Designing an antibody against a finger millet BACK domain

How can antibody loops cover greasy helical surface while also satisfying the charges and backbone groups around it? That is the problem posed by this site on a BPM/SPOP BACK domain-containing protein from Eleusine coracana subsp. coracana, where leucines, methionines and phenylalanines lie among lysines and acidic residues. All structures and outcomes here come from model predictions, not from experiments.

Target sequence: MKLMCEEMLCERINMTSVLESLAVAKDHGCQTLEAMCLEFIDRPGNLKAVMETEGFQKIKTKCPGLLVELLMNKFAT

Starting antibody variable domains: VH: QVQLQQSGPELVKPGVSVKISCKASGYTPSIYRDYWVKQRPGQGLEWIGWIFSEFGLDKYNEKFKGKATLTADTSSSTASMQLSSLTSEDSAVYFCARVDQFKRNYWGQGTSVTVSS VL: DIVLTQSPASLAVSLGQRATISCRASESVYNFGNDKLNWYQQKPGQPPKLLIYRASNLQSGIPARFSGSGSRTDFTLTINPVEADDVATYYCQQGIGTPSTFGSGTKLEIK

The two are predicted to dock like this:
Amino acid sequence: MKLMCEEMLCERINMTSVLESLAVAKDHGCQTLEAMCLEFIDRPGNLKAVMETEGFQKIKTKCPGLLVELLMNKFAT
Amino acid sequence: QVQLQQSGPELVKPGVSVKISCKASGYTPSIYRDYWVKQRPGQGLEWIGWIFSEFGLDKYNEKFKGKATLTADTSSSTASMQLSSLTSEDSAVYFCARVDQFKRNYWGQGTSVTVSS
Amino acid sequence: DIVLTQSPASLAVSLGQRATISCRASESVYNFGNDKLNWYQQKPGQPPKLLIYRASNLQSGIPARFSGSGSRTDFTLTINPVEADDVATYYCQQGIGTPSTFGSGTKLEIK
Repeated sequence: MKLMCEEMLCERINMTSVLESLAVAKDHGCQTLEAMCLEFIDRPGNLKAVMETEGFQKIKTKCPGLLVELLMNKFAT
Repeated sequence: QVQLQQSGPELVKPGVSVKISCKASGYTPSIYRDYWVKQRPGQGLEWIGWIFSEFGLDKYNEKFKGKATLTADTSSSTASMQLSSLTSEDSAVYFCARVDQFKRNYWGQGTSVTVSS
Repeated sequence: DIVLTQSPASLAVSLGQRATISCRASESVYNFGNDKLNWYQQKPGQPPKLLIYRASNLQSGIPARFSGSGSRTDFTLTINPVEADDVATYYCQQGIGTPSTFGSGTKLEIK
């Protein structure tokens, strides 16, 4: 079940889903999904685009700790 | 060239508040984080907190909750820190710093705060 | 809080020689595929200056004689060769925890 859900989520990574998928990956220890979400966010222009989605607003309200960790990781200091 | 310019030194009495400003000049990317560091004379560096004003996010060192309040104005590229209810323990140099999405790291010149009786 | 223990507290090195500064974290500073350990140089009356980020990445504009290594809890800053301009205090800093913390510093002097 975990592997099948991870494979489905890996194939559906996009601007609106990536933060929720990253949250799922962190909660369940899905290293492949985590890496793919981080790679997607690291593509040129994608961080800003992701932060403008409803997915960002949802995660900001429901899981602000994830955003803190992500932004700490994205910025070196 | 990007430069962070902090407001000038403060000599104040115990119990008052001060507000330190930090204004960026030059070209800066739209995505950055501002943070603040305290350094007492002859001592090391102490992290106070950070603010991502564009994203409406901040985080404080628990030691500084109730002491420091971070704000920012993205339209003027100015970050500010208010220090409240000052005591002699708050006498220090306070630095603002900025990191952007390209890993560039900028520091203000520091603002000396001296709390005297 | 993650405690960063630097050693030595002070170091005297001849011009042209190698300086090695150690930083040990009380717990791993690794997440999201990299180690959140940075190195700064600070000269008297000046703000800190970032030298190395994420354990081993040289900041733009910093001379290649500065290098960083290590992972998880054990990290090293190397200056080789040491030049007169390197007289300063050096700090490690972790960016994984809240709060972010700094090491106690290492003074480098020329002997």

Residues are numbered sequentially along each chain, not by an antibody scheme. Each step modifies the best design so far and is compared with it.

1. Q: What does heavy-chain F55I/Q101E do? F55, in CDR-H2, touches target M51, L71 and K60, while Q101, in CDR-H3, lies against target F75.

A: Predicted affinity rises, and both changes are kept. I55 retains the old contacts and adds target F56, while E101 stays against F75. A branched side chain may fit this hydrophobic patch better, though either change could be responsible.

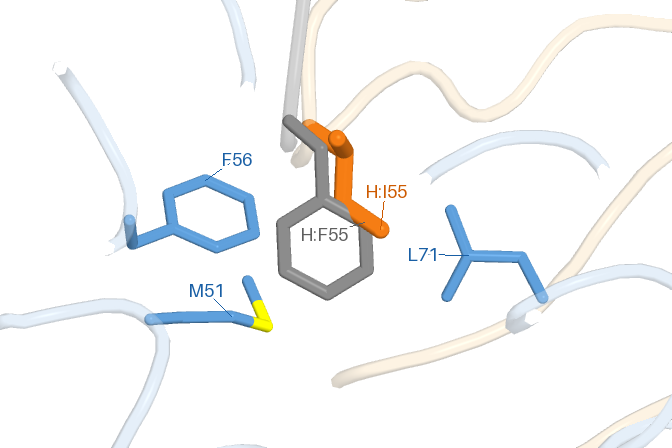
Heavy-chain F55I near target M51, F56 and L71, with old side chains gray, new ones orange and target residues blue in all close-ups. Here and below, any dashes link polar atoms that lie close in one sampled model; the description keeps to bonds found in a majority of the models.

2. Q: How does light-chain G95A fare? This CDR-L3 glycine only grazes target M72.

A: The modelled interface improves, so A95 is carried forward. It brushes target M72, A76 and T77, and heavy-chain R33 moves its hydrogen bond from the backbone of T77 to that of L71. The methyl group may fill a small gap or steady the loop.

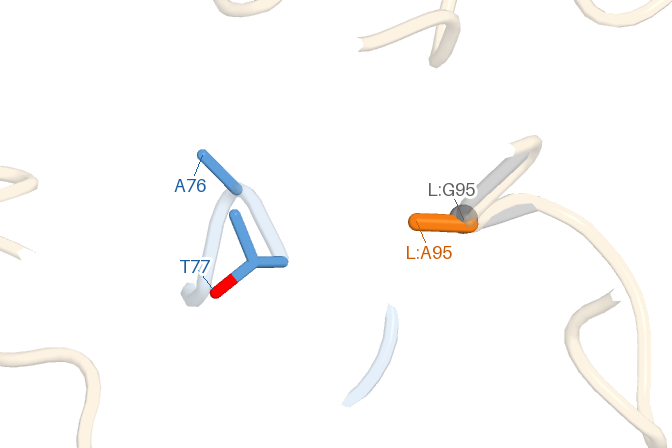
Light-chain G95A near target A76 and T77, with the old binder laid onto the new pose.

3. Q: What follows from heavy-chain R33F/N105D? R33, in CDR-H1, hydrogen-bonds to the target L71 backbone and rests on F75; N105 just reaches target T77.

A: Predicted affinity falls sharply. F33 meets target M72 and F75, D105 has no stable contact, and heavy-chain Y35 loses its hydrogen bond to T77. Phenylalanine cannot replace arginine as a donor, which may explain part of the loss.

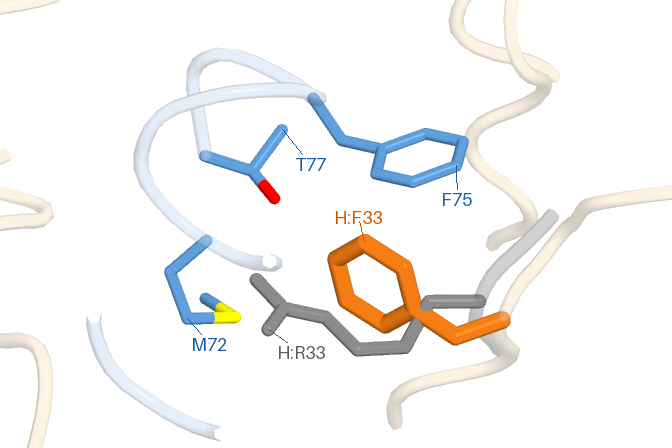
Heavy-chain R33F near target M72, F75 and T77, with the old binder laid onto the new pose.

4. Q: What about heavy-chain Y35E/L57I? Y35 lies against target T77 and hydrogen-bonds to it, and L57 spans target L67, V68 and L71.

A: The calculation disfavors the pair. E35 scarcely reaches T77, and I57 keeps only L67. Both replacements seem to lack the reach of the originals.

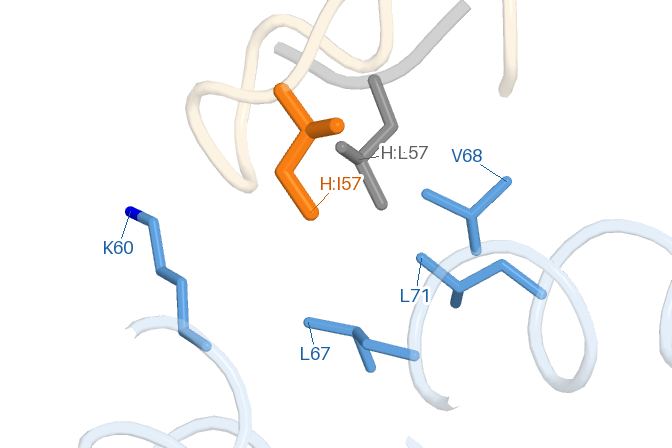
Heavy-chain L57I near target K60, L67, V68 and L71.

5. Q: What happens with heavy-chain F52N and light-chain R54K? F52 covers target M51, L71 and F75. R54 forms a salt bridge with target D42 and hydrogen bonds to the N73 and K74 backbone.

A: Predicted affinity decreases. N52 loses M51, and K54 retains only a faint contact with D42. A small polar amide probably suits the greasy patch poorly, but the two effects are not separated.

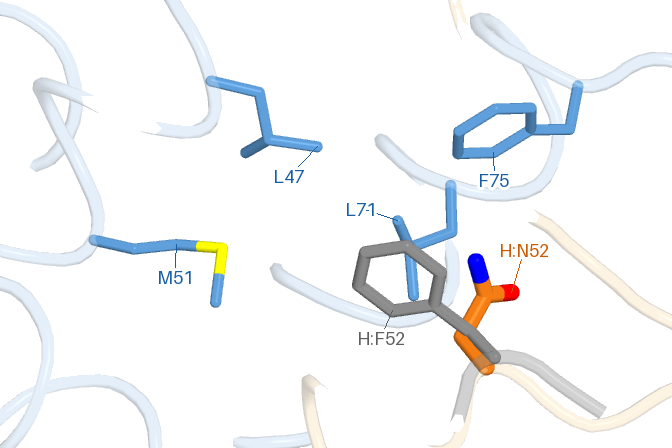
Heavy-chain F52N near target L47, M51, L71 and F75.

6. Q: How do heavy-chain I31L and light-chain T98I compare? I31 contacts target K48, M51 and F75, while T98 skims target M72.

A: They are predicted to be tolerated, with no clear gain, and are not kept. L31 trades F75 for target L47, and I98 settles against M72. Heavy-chain W50 and L57 lose hydrophobic contacts, perhaps offsetting the new ones.

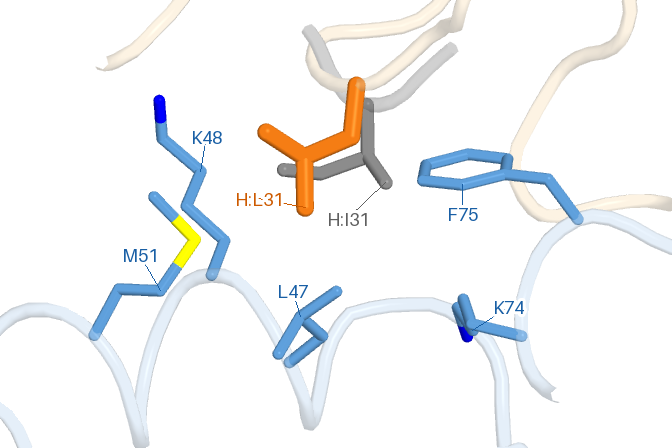
Heavy-chain I31L near target L47, K48, M51, K74 and F75.

7. Q: What comes of heavy-chain R33Y with light-chain F32L? R33 holds the target L71 backbone and touches F75; F32, in CDR-L1, lies on target E34 and L38.

A: The modelled interface deteriorates greatly. Y33 meets target M72 and F75 and bonds to the T77 backbone, while L32 touches L38, E69 and N73. As in step 3, a ring at 33 coincides with heavy-chain Y35 losing its bond to T77, suggesting crowding, although L32 may contribute.

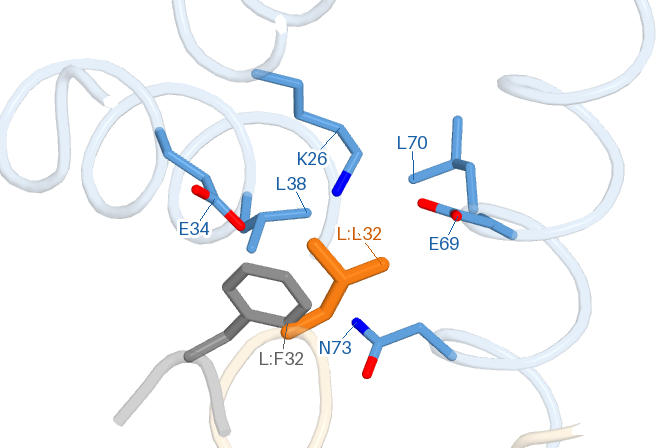
Light-chain F32L near target K26, E34, L38, E69, L70 and N73.

8. Q: What does heavy-chain Y35V/I55L do? Y35 hydrogen-bonds to target T77, and I55 now rests on target F56.

A: Predicted affinity falls. L55 reaches target M51 and L71 as well as F56, but V35 hardly meets T77. Losing tyrosine's length and hydroxyl may outweigh the added contacts.

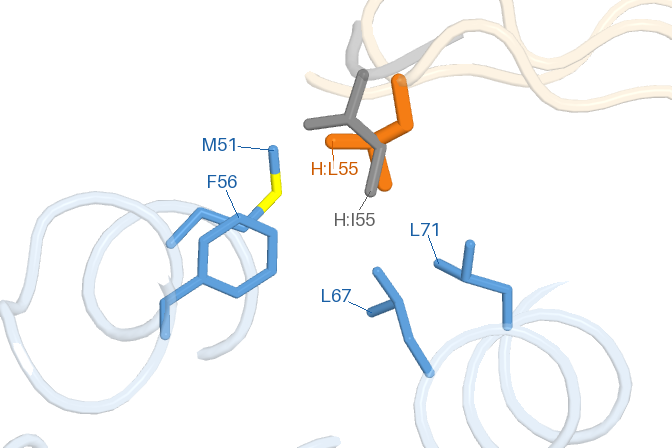
Heavy-chain I55L near target M51, F56, L67 and L71.

9. Q: What is the effect of heavy-chain V99A with light-chain T98I? V99 sits against target F75 and T77, and T98 is at the edge of target M72.

A: Predicted affinity is essentially unchanged, and neither is retained. A99 keeps both contacts, and I98 again leans on M72. A methyl group may be enough at heavy-chain 99.

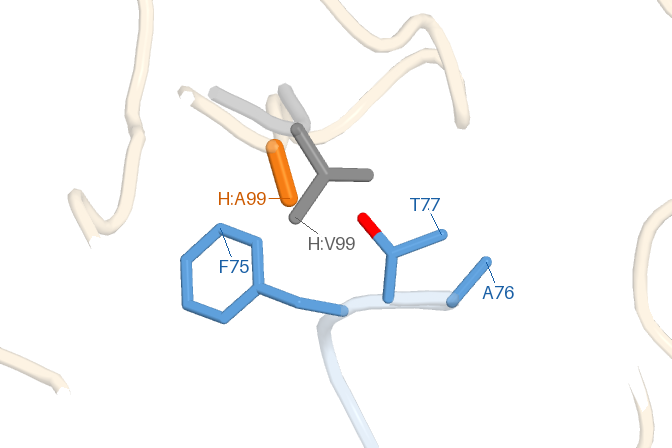
Heavy-chain V99A near target F75, A76 and T77.

10. Q: How do heavy-chain Y35H and light-chain A95W fare? Y35 bonds to target T77, while A95 lightly contacts target M72, A76 and T77.

A: The pair is predicted to be damaging. W95 presses against those three residues and target N73, but H35 makes no hydrogen bond to T77. That missing bond is common to all the Y35 replacements, though tryptophan's bulk could also shift the pose.

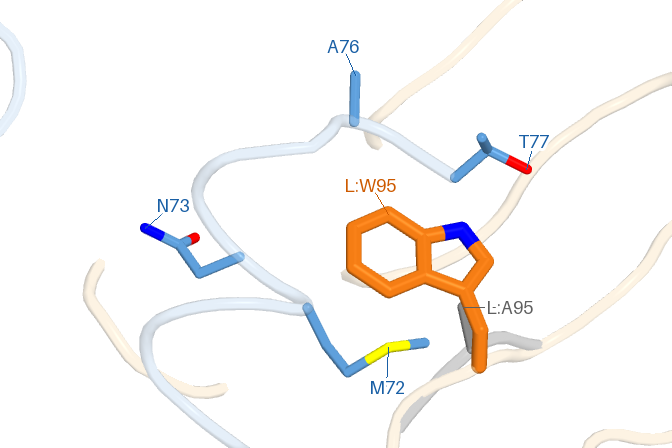
Light-chain A95W near target M72, N73, A76 and T77, with the old binder laid onto the new pose.

11. Q: What about heavy-chain E54Q with light-chain I96F? E54 lies against target M51, and I96 grazes target M72.

A: Predicted affinity decreases. Q54 keeps little contact with M51, and F96 has no lasting target contact. Removing a negative charge near target lysines may matter, but the contacts do not settle the cause.

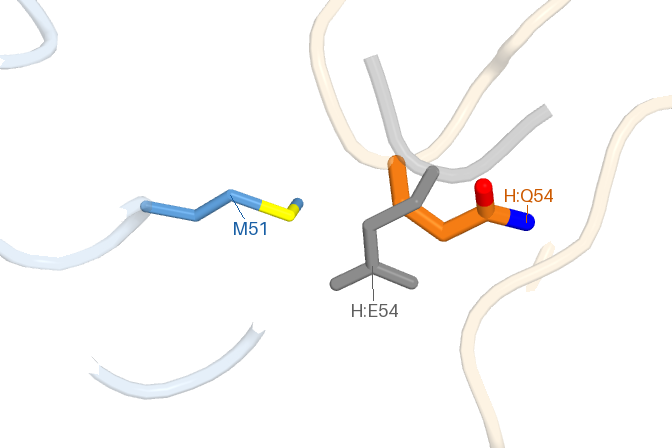
Heavy-chain E54Q near target M51.

12. Q: What follows from heavy-chain R33I/V99G? Both original residues touch target F75; R33 also bonds to the L71 backbone, and V99 meets T77.

A: This combination is disfavored by the calculation. I33 contacts F75 and T77 without hydrogen bonding, G99 only brushes F75, and heavy-chain Y35 again loses its bond. Losing both a donor and a hydrophobic side chain probably loosens the hold on the target's tail.

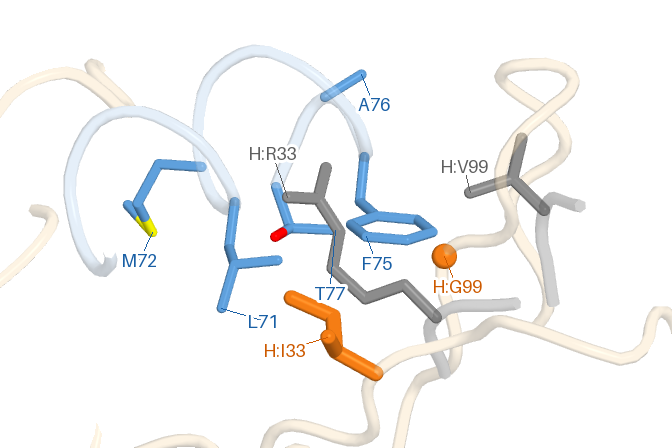
Heavy-chain R33I/V99G near target L71, M72, F75, A76 and T77.

13. Q: What does heavy-chain F52W do alone? F52 sits among target M51, L71 and F75.

A: Predicted affinity falls steeply. W52 keeps those contacts and adds target L47, but heavy-chain W50, E54 and E101 lose theirs with M72, M51 and P44, respectively. The larger ring appears to displace its neighbors.

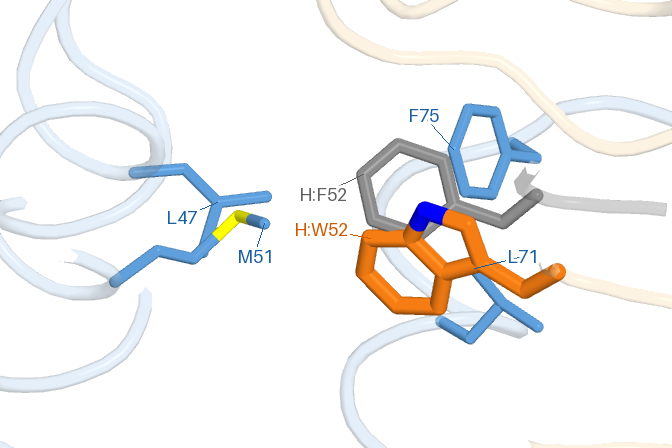
Heavy-chain F52W near target L47, M51, L71 and F75.

14. Q: And heavy-chain D100V? This CDR-H3 aspartate makes only glancing contact with target F75.

A: The change is predicted to be severely damaging. V100 has no stable target contact, and heavy-chain R33, W50 and F52 each lose an interaction. Direct contacts explain little here; the aspartate may support the loop's shape.

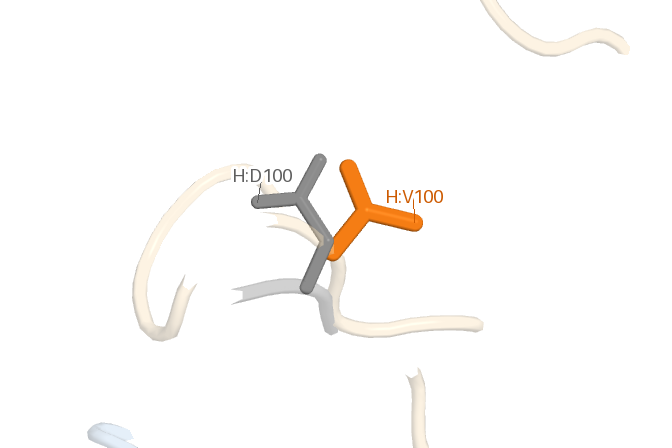
Heavy-chain D100V, with the old binder laid onto the new pose and no target residue close enough to draw.

15. Q: What happens with heavy-chain I31Q and light-chain R54Y? I31 touches target K48, M51 and F75. R54 pairs with target D42 and bonds to the N73 and K74 backbone.

A: Predicted affinity increases, and both changes are kept. Q31 contacts target L47 and K48 and hydrogen-bonds to the K48 backbone, while Y54 rests on A76. Heavy-chain E54 gains a salt bridge with K48, and a close approach between the positive charges of heavy-chain K103 and target K74 disappears. Better charge pairing may compensate for arginine's lost bonds, but neither change is isolated.

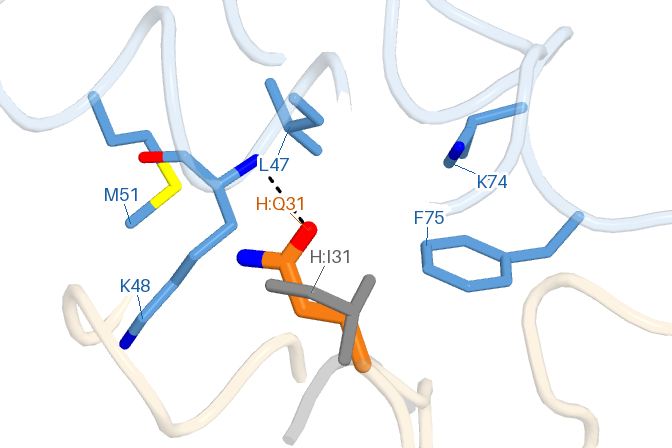
Heavy-chain I31Q near target L47, K48, M51, K74 and F75.

16. Q: How does light-chain F32Y/K36L fare? F32 covers target E34, A35 and L38, and K36 just reaches target N73.

A: The modelled interface deteriorates markedly. Y32 trades A35 for N73, and L36 makes no lasting contact. These small shifts do not explain so large a loss.

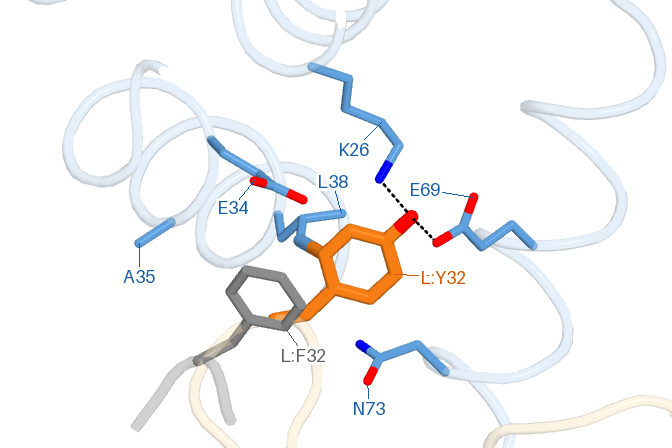
Light-chain F32Y near target K26, E34, A35, L38, E69 and N73.

17. Q: What does light-chain K36L do alone? The lysine has only a slight contact with target N73.

A: Predicted affinity drops sharply. L36 lies against N73 this time, but heavy-chain Q31 and R33 lose hydrogen bonds to the target backbone. Lysine's charge or polarity may help set the pose. This change alone could account for step 16, leaving F32Y unresolved.

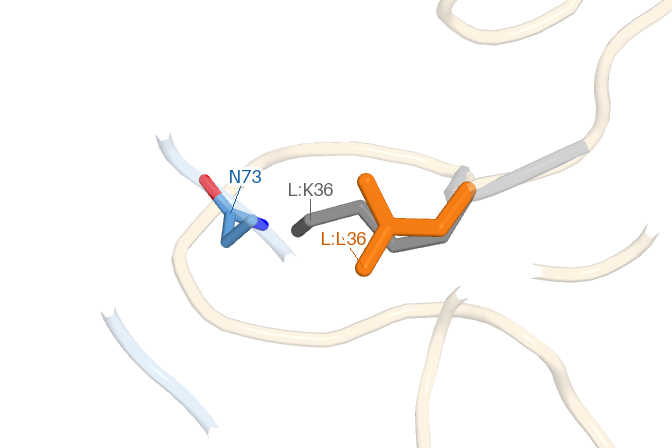
Light-chain K36L near target N73, with the old binder laid onto the new pose.

The best design overall comes from step 15 and carries heavy-chain I31Q/F55I/Q101E and light-chain R54Y/G95A. Its predicted affinity is far higher than at the start, with moderate confidence in the modelled interface.

Final sequence: VH: QVQLQQSGPELVKPGVSVKISCKASGYTPSQYRDYWVKQRPGQGLEWIGWIFSEIGLDKYNEKFKGKATLTADTSSSTASMQLSSLTSEDSAVYFCARVDEFKRNYWGQGTSVTVSS VL: DIVLTQSPASLAVSLGQRATISCRASESVYNFGNDKLNWYQQKPGQPPKLLIYYASNLQSGIPARFSGSGSRTDFTLTINPVEADDVATYYCQQAIGTPSTFGSGTKLEIK

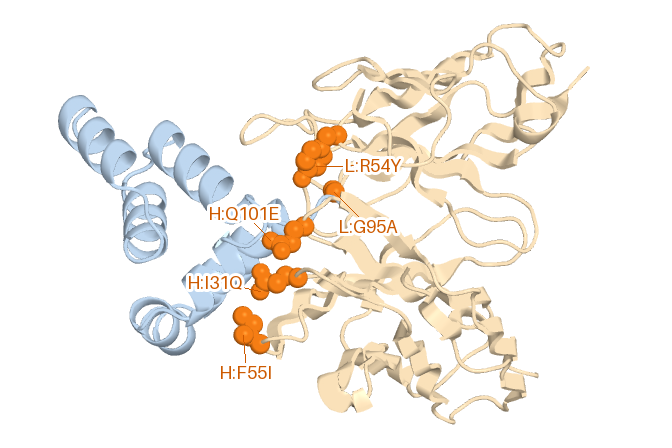
The whole final complex, with the target pale blue, the binder pale orange and side chains that differ from the start as orange spheres.

What does this target want? The predictions favor closely fitted hydrophobic side chains over target M51, F56, L67, V68, L71, M72 and F75, supplied by heavy-chain W50, F52, I55 and L57. Light-chain F32 covers another patch around target L38. At the target's tail, they favor hydrogen-bond donors with reach, heavy-chain R33 and Y35, although these were only replaced alongside other changes. Small side chains suit heavy-chain 99 and light-chain 95.

Around the rim, the favored design offers polar partners: heavy-chain Q31 bonds to the target K48 backbone, and heavy-chain E54, E101 and K103 pair with target K48, K74 and D42, respectively. The clearest things to avoid, according to the calculations, are tryptophan at heavy-chain 52, valine in place of heavy-chain D100 and leucine in place of light-chain K36. Extra contacts do not guarantee a predicted gain, and a residue that hardly meets the target can still matter greatly.